User: The target is an outer membrane protein from Frankiaceae: MKPLVRLGIGVSCAVAVAGLPTPARAASAPTSRPPTMVISQQDRTWMVDFARGNRFEIYSGGLAARKGVRPDTRAVGRRLVSDHTTALAALKQLALQLRVSLPTTLSADQQRELRKLGSLHGIAFDREFLTFEIADHRKVIGATVQVSRTGTNPQVKAFARHNLPTLRTHLRLAQDALTELPPVH

The starting nanobody, numbered sequentially along its chain, is: QVQLQESGGGLVQAGGSLRLSCAASGRTSSLEAMGWFRQAPGKEREFVAAVTLYGGFTYYADSVKGRFTISRDNAKNTVFLQMNSLKPEDTAVYYCAGANIPVVGPSDKYFGYWGKGTQVTVSS

In silico complex, binder last:
Amino acid sequence: MKPLVRLGIGVSCAVAVAGLPTPARAASAPTSRPPTMVISQQDRTWMVDFARGNRFEIYSGGLAARKGVRPDTRAVGRRLVSDHTTALAALKQLALQLRVSLPTTLSADQQRELRKLGSLHGIAFDREFLTFEIADHRKVIGATVQVSRTGTNPQVKAFARHNLPTLRTHLRLAQDALTELPPVH
Amino acid sequence: QVQLQESGGGLVQAGGSLRLSCAASGRTSSLEAMGWFRQAPGKEREFVAAVTLYGGFTYYADSVKGRFTISRDNAKNTVFLQMNSLKPEDTAVYYCAGANIPVVGPSDKYFGYWGKGTQVTVSS
């Protein structure tokens, strides 16, 4: 149920009759809703997906920082933890301002990948981690470019653009680290 | 506002064990991670261990790996630090810390809530 009482408004103007002031109607109480904040479904979907992505990268990067056999793999993991923790914190602040609810859970696919990474050891771990990161970051970059161009909310679009250099750096680092792994048969 | 209260500190012989507890109270629904830091006299505060309250992922400083275990209660407002095989180098004030994001690394940057600390002293 959505009571449509509002208005951008501000103060009611009333003509006094018999000298009594007319109280302003609830129709102009703007404090519960930002008057300039339009959030499209595309904006919301991106924010939700980006929140899940940041949480996944914090956990996946943490695994790689501990379990990676190669120093390059461990360094990628540490960078992912640092940068995605920063990004998630900033996203949570933006979501608070925009009154968007963000998930605290991972998707089923993300949980499955974390379990797979948990079960792998040695170079097989490094290869799975880096291969998945490359594919995942390509997807996230694509979605982030898209919302930066075709989203509705200016703050969401600016936040998306702000995050692109970091995401591209992660992709490059993962690609470089994968190149250093032994070839598969 | 979240308040953190540590307990379980004390004096123990080298090789012994202690269990620290930290209870969070107040507006705890926003907490997503809790952890432990420690500070020995004349040293900078250092990370010890952390756990995410949703998902239960843990992270440890290298100096305590294999000896310390962090865990959480089912209500996700209390964390525990089981400290085994204690060494004199573990002597410090241990601080509980809380964050509104999942933290899985050693940075204190995102921990916004801090307890008063509890003294742990490990004698030779």
């Amino acid at each position: 149920m959505k009571p449509l009482v509002r208005l951008g408004i501000g103060v009611s103007c009333a003509v006094a009759v018999a000298g009594l002031p007319t109280p302003a109607r609830a129709a102009s109480a703007p404090t519960s809703r930002p008057p300039t904040m339009v959030i499209s479904q595309q904006d919301r979907t991106w924010m939700v997906d980006f929140a899940r992505g940041n949480r996944f990268e914090i956990y996946s990067g943490g695994l790689a920082a501990r379990k990676g056999v190669r120093p390059d793999t461990r360094a990628v993991g540490r960078r992912l933890v640092s940068d995605h923790t920063t990004a998630l914190a900033a996203l949570k602040q933006l979501a608070l301002q925009l009154r968007v609810s963000l998930p605290t859970t991972l998707s089923a696919d993300q949980q499955r990948e974390l379990r797979k990474l948990g079960s792998l050891h040695g170079i097989a771990f490094d290869r799975e981690f880096l291969t998945f990161e490359i594919a995942d970051h390509r997807k996230v970059i694509g979605a982030t470019v898209q919302v930066s161009r075709t989203g509705t909310n200016p703050q969401v679009k600016a936040f998306a653009r702000h995050n692109l250099p970091t995401l591209r750096t992660h992709l490059r680092l993962a690609q470089d680290a994968l190149t250093e792994l032994p070839p598969v048969h | 506002q979240v308040q953190l209260q540590e307990s379980g500190g004390g004096l123990v012989q080298a090789g012994g064990s202690l269990r620290l507890s930290c209870a969070a109270s107040g507006r705890t629904s926003s907490l997503e991670a809790m952890g432990w830091f420690r500070q020995a006299p004349g040293k900078e505060r250092e990370f010890v261990a952390a756990v995410t309250l949703y998902g239960g992922f843990t992270y440890y400083a290298d100096s305590v790996k294999g000896r310390f275990t962090i865990s959480r209660d089912n209500a996700k407002n209390t964390v525990f630090l089981q400290m085994n095989s204690l060494k004199p180098e573990d002597t410090a004030v241990y601080y509980c810390a809380g964050a509104n994001i999942p933290v899985v690394g050693p940075s204190d940057k995102y921990f916004g809530y801090w307890g008063k600390g509890t003294q742990v002293t490990v004698s030779s």

Advisor: All structures and binding changes here are a model's predictions, not observations.

User: What does F57L/N100E/P102D do? The binder's Phe57 rests on target Tyr59, Asn100 hydrogen-bonds through its backbone to target Lys92, and Pro102 sits against target Tyr59 and Leu88.

Advisor: Computed binding goes down sharply, and no reliable pose emerges. Trading proline's rigid ring for a charge beside nonpolar target residues may be costly, though the mutations cannot be separated.

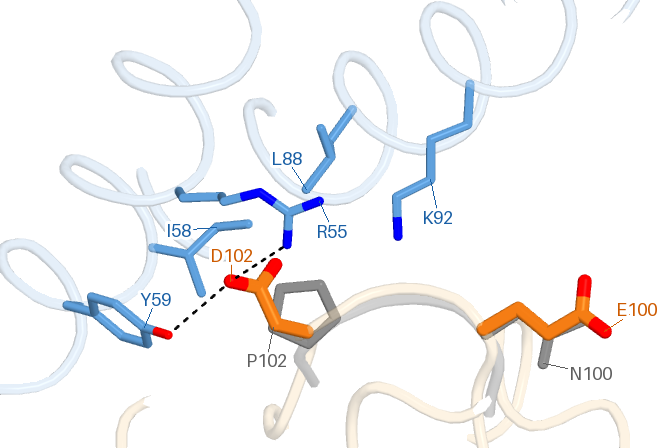
P102D and N100E near target Tyr59, Leu88 and Lys92, with old side chains gray, new ones orange and target residues blue. Dashes in these pictures mark polar contacts in a single prediction; some don't hold up in repeat predictions, and the text doesn't count them.

User: What about E32D/N100Y? The binder's Glu32 forms salt bridges with target Arg55 and Lys92, and Asn100 bonds to that same lysine.

Advisor: This variant is far inferior by the score, with its placement uncertain. Aspartate keeps the charge but is one carbon shorter, so it may not reach its partners. Tyrosine also adds considerable bulk.

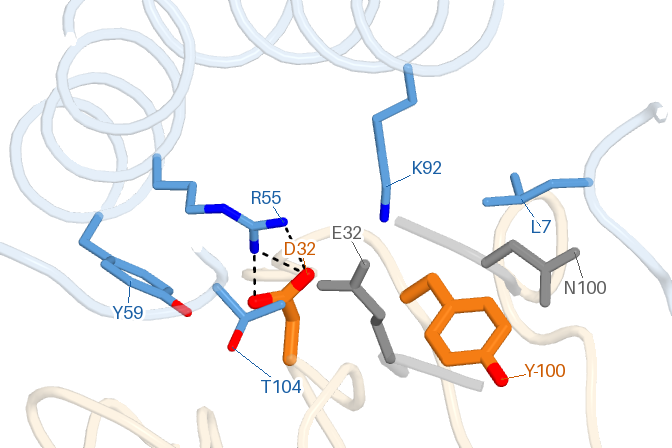
E32D and N100Y near target Arg55 and Lys92.

User: And F57M/Y110D? Phe57 contacts target Tyr59, while the binder's Tyr110 lies on target Thr85 and hydrogen-bonds to Thr86.

Advisor: Computed binding falls steeply, leaving no trustworthy pose. Aspartate probably cannot both cover one threonine and reach the next as tyrosine does, but methionine may share the blame.

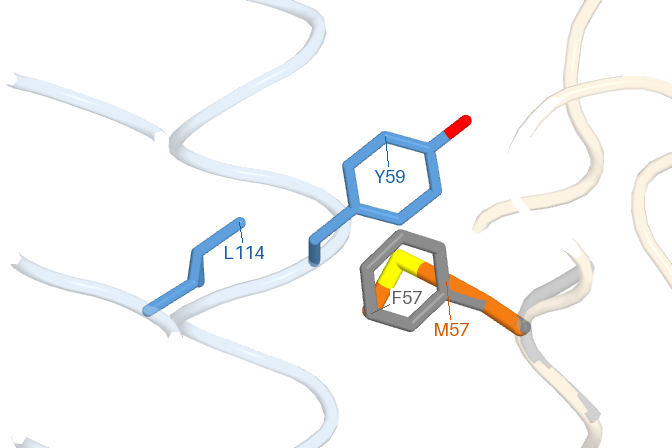
F57M, laid onto the earlier pose, near target Tyr59 and Leu114.

User: How does E32D/Y54H/P102I fare? Glu32 pairs with target Arg55 and Lys92, Pro102 touches target Tyr59 and Leu88, and the binder's Tyr54 makes a backbone hydrogen bond to Tyr59.

Advisor: By the score it is much inferior, and the model cannot place it confidently. Isoleucine stays nonpolar but lacks proline's hold on the backbone, which may loosen CDR3. The shortened acid or the histidine could matter as much.

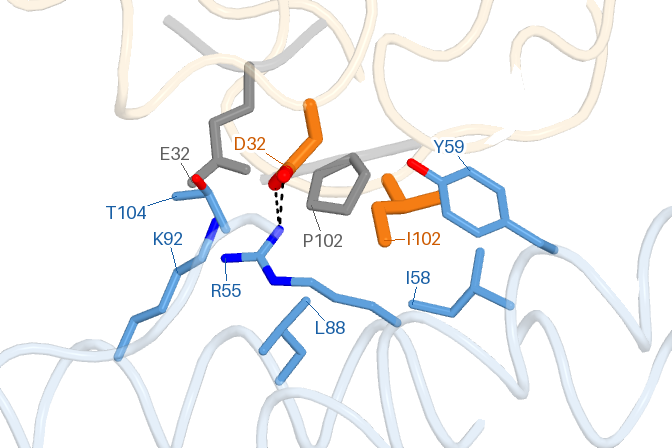
P102I and E32D near target Arg55, Tyr59 and Leu88.

User: Next is G55F/F57L/N100D. The binder's Gly55 has no stable contact, Phe57 leans on target Tyr59, and Asn100 has its backbone bond to target Lys92.

Advisor: Computed binding goes up, making this the current lead. Phe55 packs against target Tyr59, Leu63 and Leu114, and Leu57 against Tyr59, Gly62, Leu63 and Arg66. Asp100 keeps the backbone bond. The binder's Tyr54 now packs on target Tyr59 and Leu106, and its Thr58 gains a backbone bond to Arg66, while its Ile101 loses target Ala89 and its Val104 loses Tyr59.

CDR2 covers more nonpolar surface, a likely source of the gain, and aspartate may suit the nearby lysine. F57L also appeared in a failed variant, so its companions evidently matter.

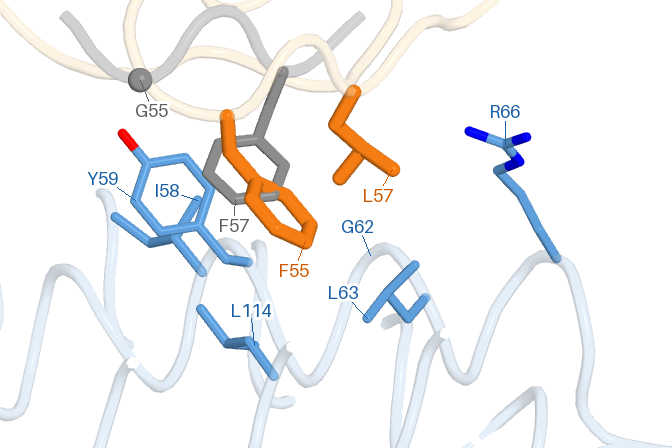
F57L and G55F near target Tyr59, Gly62, Leu63, Arg66 and Leu114.

User: What happens with Y54L/L57F/T58I on that lead? Tyr54 covers target Tyr59 and Leu106, Leu57 spans target Tyr59, Gly62, Leu63 and Arg66, and Thr58 bonds to Arg66.

Advisor: There is a large drop in computed binding. Leu54 only grazes target Tyr59 and Thr104, Ile58 only brushes Arg66, and Phe57 keeps just Tyr59 and Leu63. The binder's Phe55 exchanges target Leu63 for Leu106. Leucine may fit the helix surface at Gly62 more closely than a flat ring can.

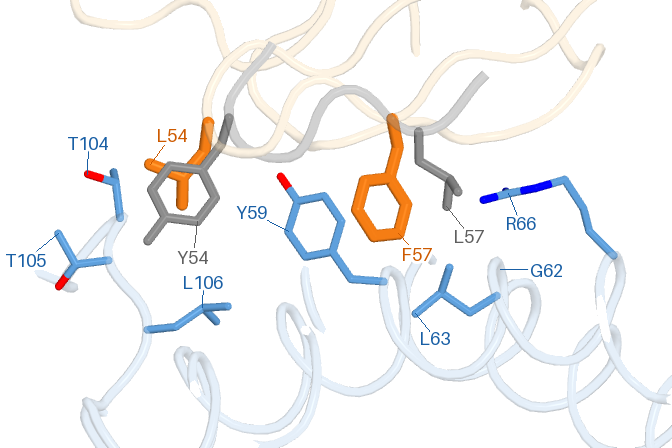
L57F and Y54L near target Tyr59, Gly62, Leu63 and Thr104.

User: And L57Y/T58R/D100M? Leu57 lies along the target helix from Tyr59 to Arg66, while Thr58 and Asp100 make backbone bonds to target Arg66 and Lys92, respectively.

Advisor: It is far inferior to the current lead by the score. Tyr57 reaches only Tyr59 and Leu63, and Arg58 finds no lasting partner, perhaps repelled by Arg66. Met100 retains the backbone bond but has no charge to complement the lysine. Binder Tyr54 also loses target Leu106, and Phe55 loses Leu63.

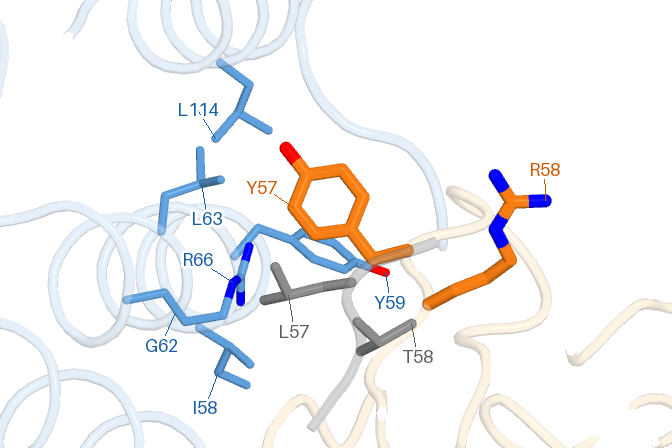
L57Y and T58R near target Tyr59, Leu63 and Arg66.

User: Consider Y54R/L57F/Y110Q. Tyr54 touches target Tyr59 and Leu106, Leu57 lines the same helix, and Tyr110 lies over target Thr85 and Ala89 while bonding to Thr86.

Advisor: Computed binding drops heavily, with no dependable pose. Glutamine can hydrogen-bond but lacks tyrosine's broad packing face, and position 57 again carries a ring. Either could explain it, and arginine's part is unknown.

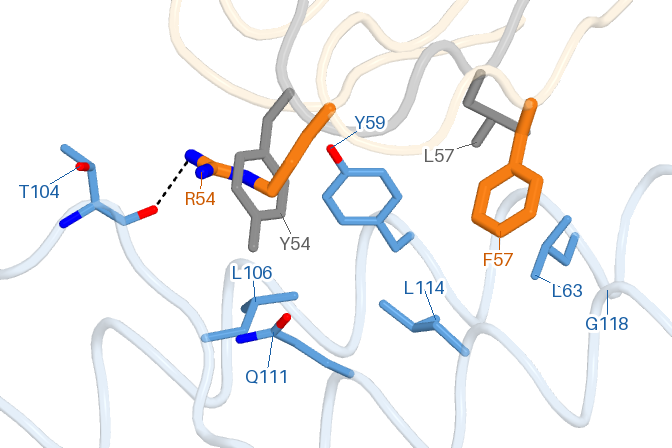
L57F and Y54R near target Tyr59, Leu63 and Leu106.

User: What of E32Y/V104F? Glu32 has its salt bridges to target Arg55 and Lys92, and the binder's Val104 nestles against target Ile58 and Val81.

Advisor: The variant is much inferior by the score, and its position on the target is unresolved. Tyrosine cannot form salt bridges, and phenylalanine may be too large for valine's space.

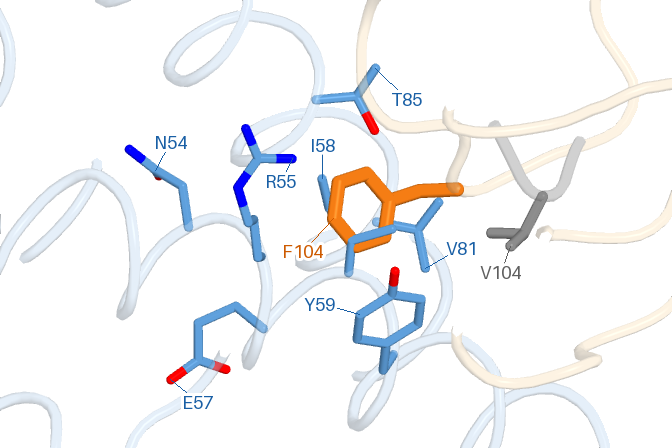
V104F, laid onto the earlier pose, near target Ile58 and Val81.

User: Then Y54R/V104L? Tyr54 packs on target Tyr59 and Leu106, and Val104 on target Ile58 and Val81.

Advisor: This one is superior by the score and becomes the current lead. Arg54 hydrogen-bonds to the backbone of target Thr104, while the binder's Leu104 lightly touches target Ile58, Gly62 and Val81. Phe55 shifts from target Leu63 to Leu106, Glu32 loses its bridge to Lys92, and Thr58 loses its bond to Arg66.

Arginine's long, hydrogen-donating side chain suits an exposed loop backbone, but with those losses the contacts do not fully explain the gain. Y54R also featured in a failed variant, so it cannot take sole credit.

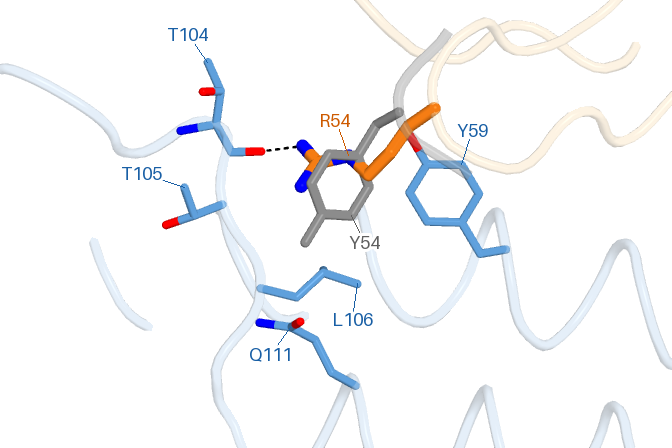
Y54R near target Tyr59, Thr104 and Leu106.

User: From there, what does F55Y/P102V do? The binder's Phe55 sits among target Tyr59, Leu106 and Leu114, and Pro102 rests on target Ile58 and Tyr59.

Advisor: Computed binding goes down a long way, and no pose is convincing. The added hydroxyl may be unwelcome among leucines, and valine, like earlier replacements for this proline, may leave CDR3 less rigid.

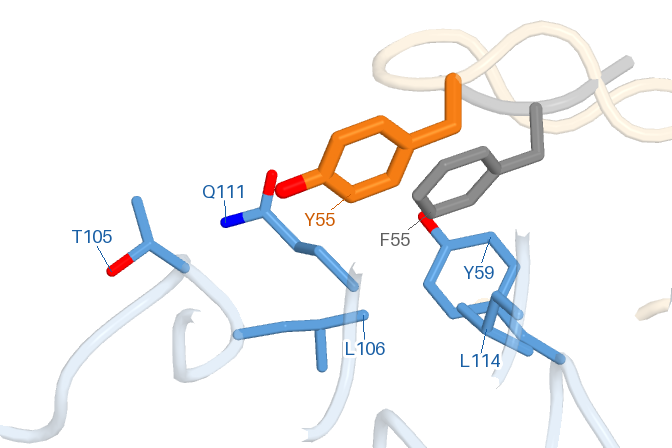
F55Y near target Tyr59, Leu106 and Leu114.

User: How about T52W/R54Y/L57W? The binder's Thr52 touches target Tyr59, Arg54 bonds to target Thr104, and Leu57 contacts target Tyr59, Gly62 and Leu63.

Advisor: By the score it is far inferior, with no reliable placement. Two tryptophans probably crowd the space around Tyr59, and the arginine that bonded to the target loop is gone.

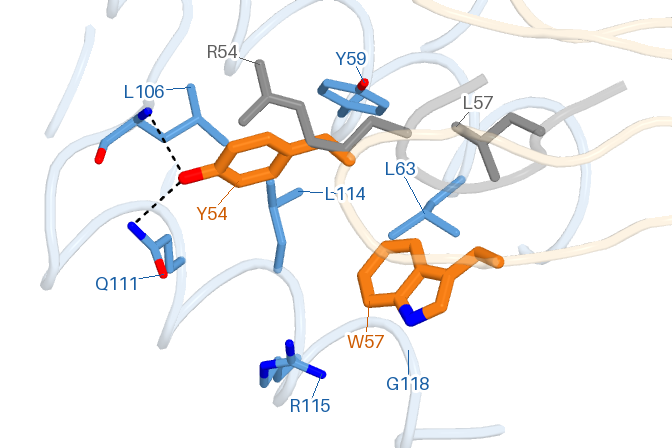
R54Y and L57W near target Tyr59, Leu63 and Leu106.

User: And F55Y/L57F/D100T? Phe55 meets target Tyr59, Leu106 and Leu114, Leu57 meets Tyr59, Gly62 and Leu63, and Asp100 bonds to target Lys92.

Advisor: Computed binding decreases greatly, and the nanobody adopts a different pose. Tyr55 packs on target Tyr59, Leu106 and Gln111 and hydrogen-bonds to the Leu106 backbone. Phe57 contacts Tyr59 and Leu114, while Thr100 scarcely reaches Lys92. The new bond apparently does not compensate for leaving Gly62 and Leu63 and loosening the lysine contact.

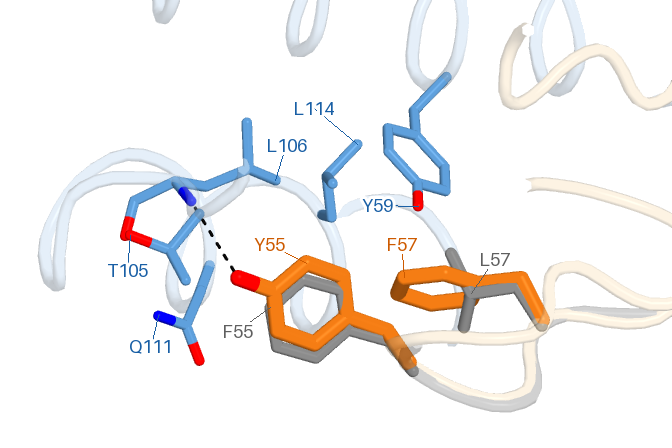
F55Y and L57F, with the old binder laid onto the new pose, near target Tyr59, Leu106, Gln111 and Leu114.

User: What does F55V/P102N give? Phe55 bridges target Tyr59, Leu106 and Leu114, and Pro102 lies against target Ile58 and Tyr59.

Advisor: It is greatly inferior by the score, and the model settles on no clear pose. Valine is probably too short to span that patch, and asparagine puts a polar group against nonpolar surface.

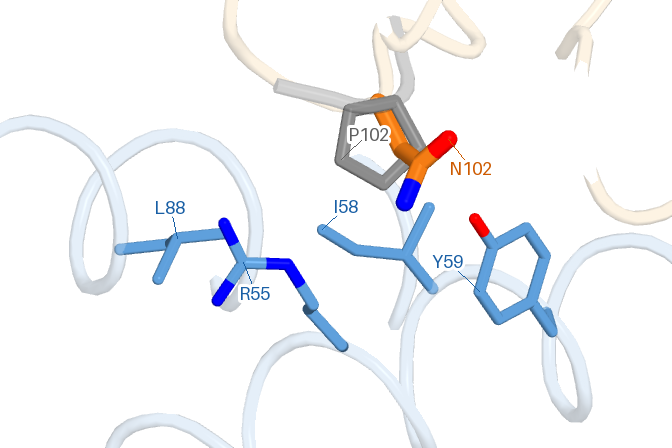
P102N, laid onto the earlier pose, near target Ile58 and Tyr59.

User: Next comes R54L/F55H. Arg54 bonds to the backbone of target Thr104, and Phe55 touches target Tyr59, Leu106 and Leu114.

Advisor: Computed binding declines sharply. Leu54, unable to hydrogen-bond through its side chain, just skims Tyr59 and Thr104. His55 keeps Tyr59 and Leu106 but misses Leu114, perhaps because it is smaller and more polar. The binder's Pro102 picks up target Leu88, which seemingly does not offset these losses.

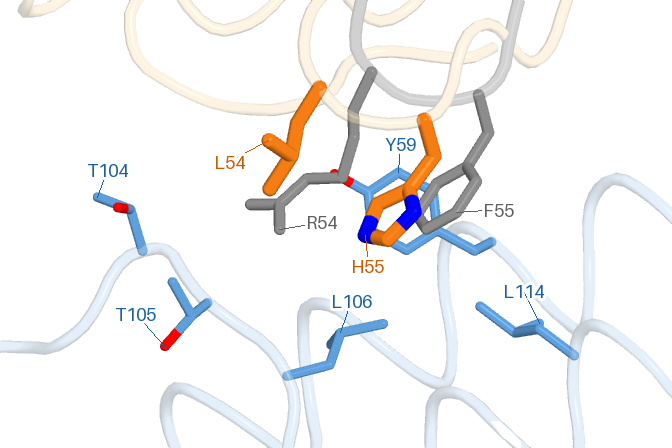
F55H and R54L near target Tyr59, Thr104, Leu106 and Leu114.

User: What about G105T/P106A/D108G? The binder's Gly105, Pro106 and Asp108, all in CDR3, make no consistent target contact.

Advisor: Computed binding goes up, and this variant becomes the current lead. The binder's Thr105 grazes target Val81, Ser82 and Thr85, while Ala106 and Gly108 still have no steady partner. Such light contacts explain little, though the mutations may change the loop's preferred shape.

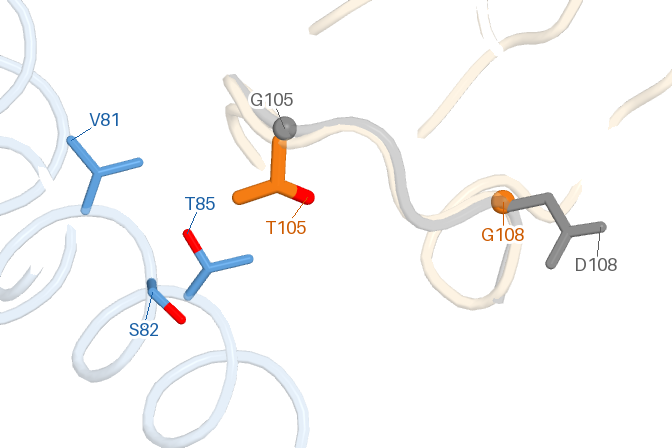
G105T and D108G near target Val81, Ser82 and Thr85.

User: And L57F/I101S? Leu57 packs on target Tyr59, Gly62 and Leu63, and the binder's Ile101 on target Leu88, Ala89 and Lys92.

Advisor: This variant is far inferior by the score and has no credible pose. Small, polar serine probably leaves that helix surface uncovered, and the ring at position 57 may again fit poorly.

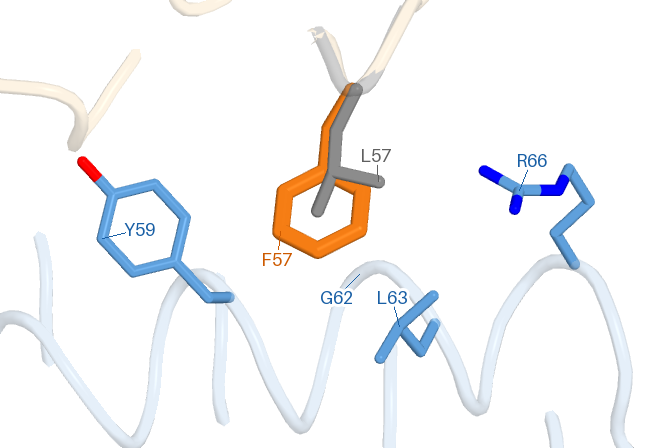
L57F, laid onto the earlier pose, near target Tyr59, Gly62 and Leu63.

User: Which design is best overall, and what does this target want?

Advisor: The best carries Y54R/G55F/F57L/N100D/V104L/G105T/P106A/D108G. Its computed binding is far above the start's, and its interface is predicted with confidence: QVQLQESGGGLVQAGGSLRLSCAASGRTSSLEAMGWFRQAPGKEREFVAAVTLRFGLTYYADSVKGRFTISRDNAKNTVFLQMNSLKPEDTAVYYCAGADIPVLTASGKYFGYWGKGTQVTVSS

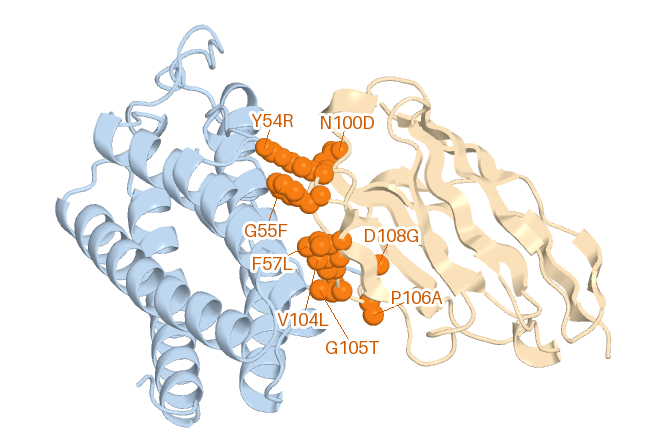
The whole final complex, with the target pale blue, the binder pale orange and side chains that differ from the start as orange spheres.

The predictions favor surrounding target Tyr59 with the binder's Thr52, Phe55, Leu57 and Pro102. Position 55 suits a nonpolar ring that also reaches target Leu106 and Leu114, position 57 a leucine against target Gly62 and Leu63, and position 102 a rigid proline beside target Ile58. The binder's nonpolar Ile101 covers target Leu88 and Ala89, and its Tyr110 lies along the same helix, hydrogen-bonding to Thr86. Polar anchors complete the interface: binder Glu32 to target Arg55, binder Asp100 through its backbone to target Lys92, and binder Arg54 to the backbone of target Thr104.

The predictions disfavor replacing Leu57 with an aromatic residue, making Phe55 smaller or more polar, shortening or neutralizing Glu32, and giving up Ile101, Pro102 or Tyr110. Every variant combines mutations, so these preferences are inferred from patterns rather than isolated effects.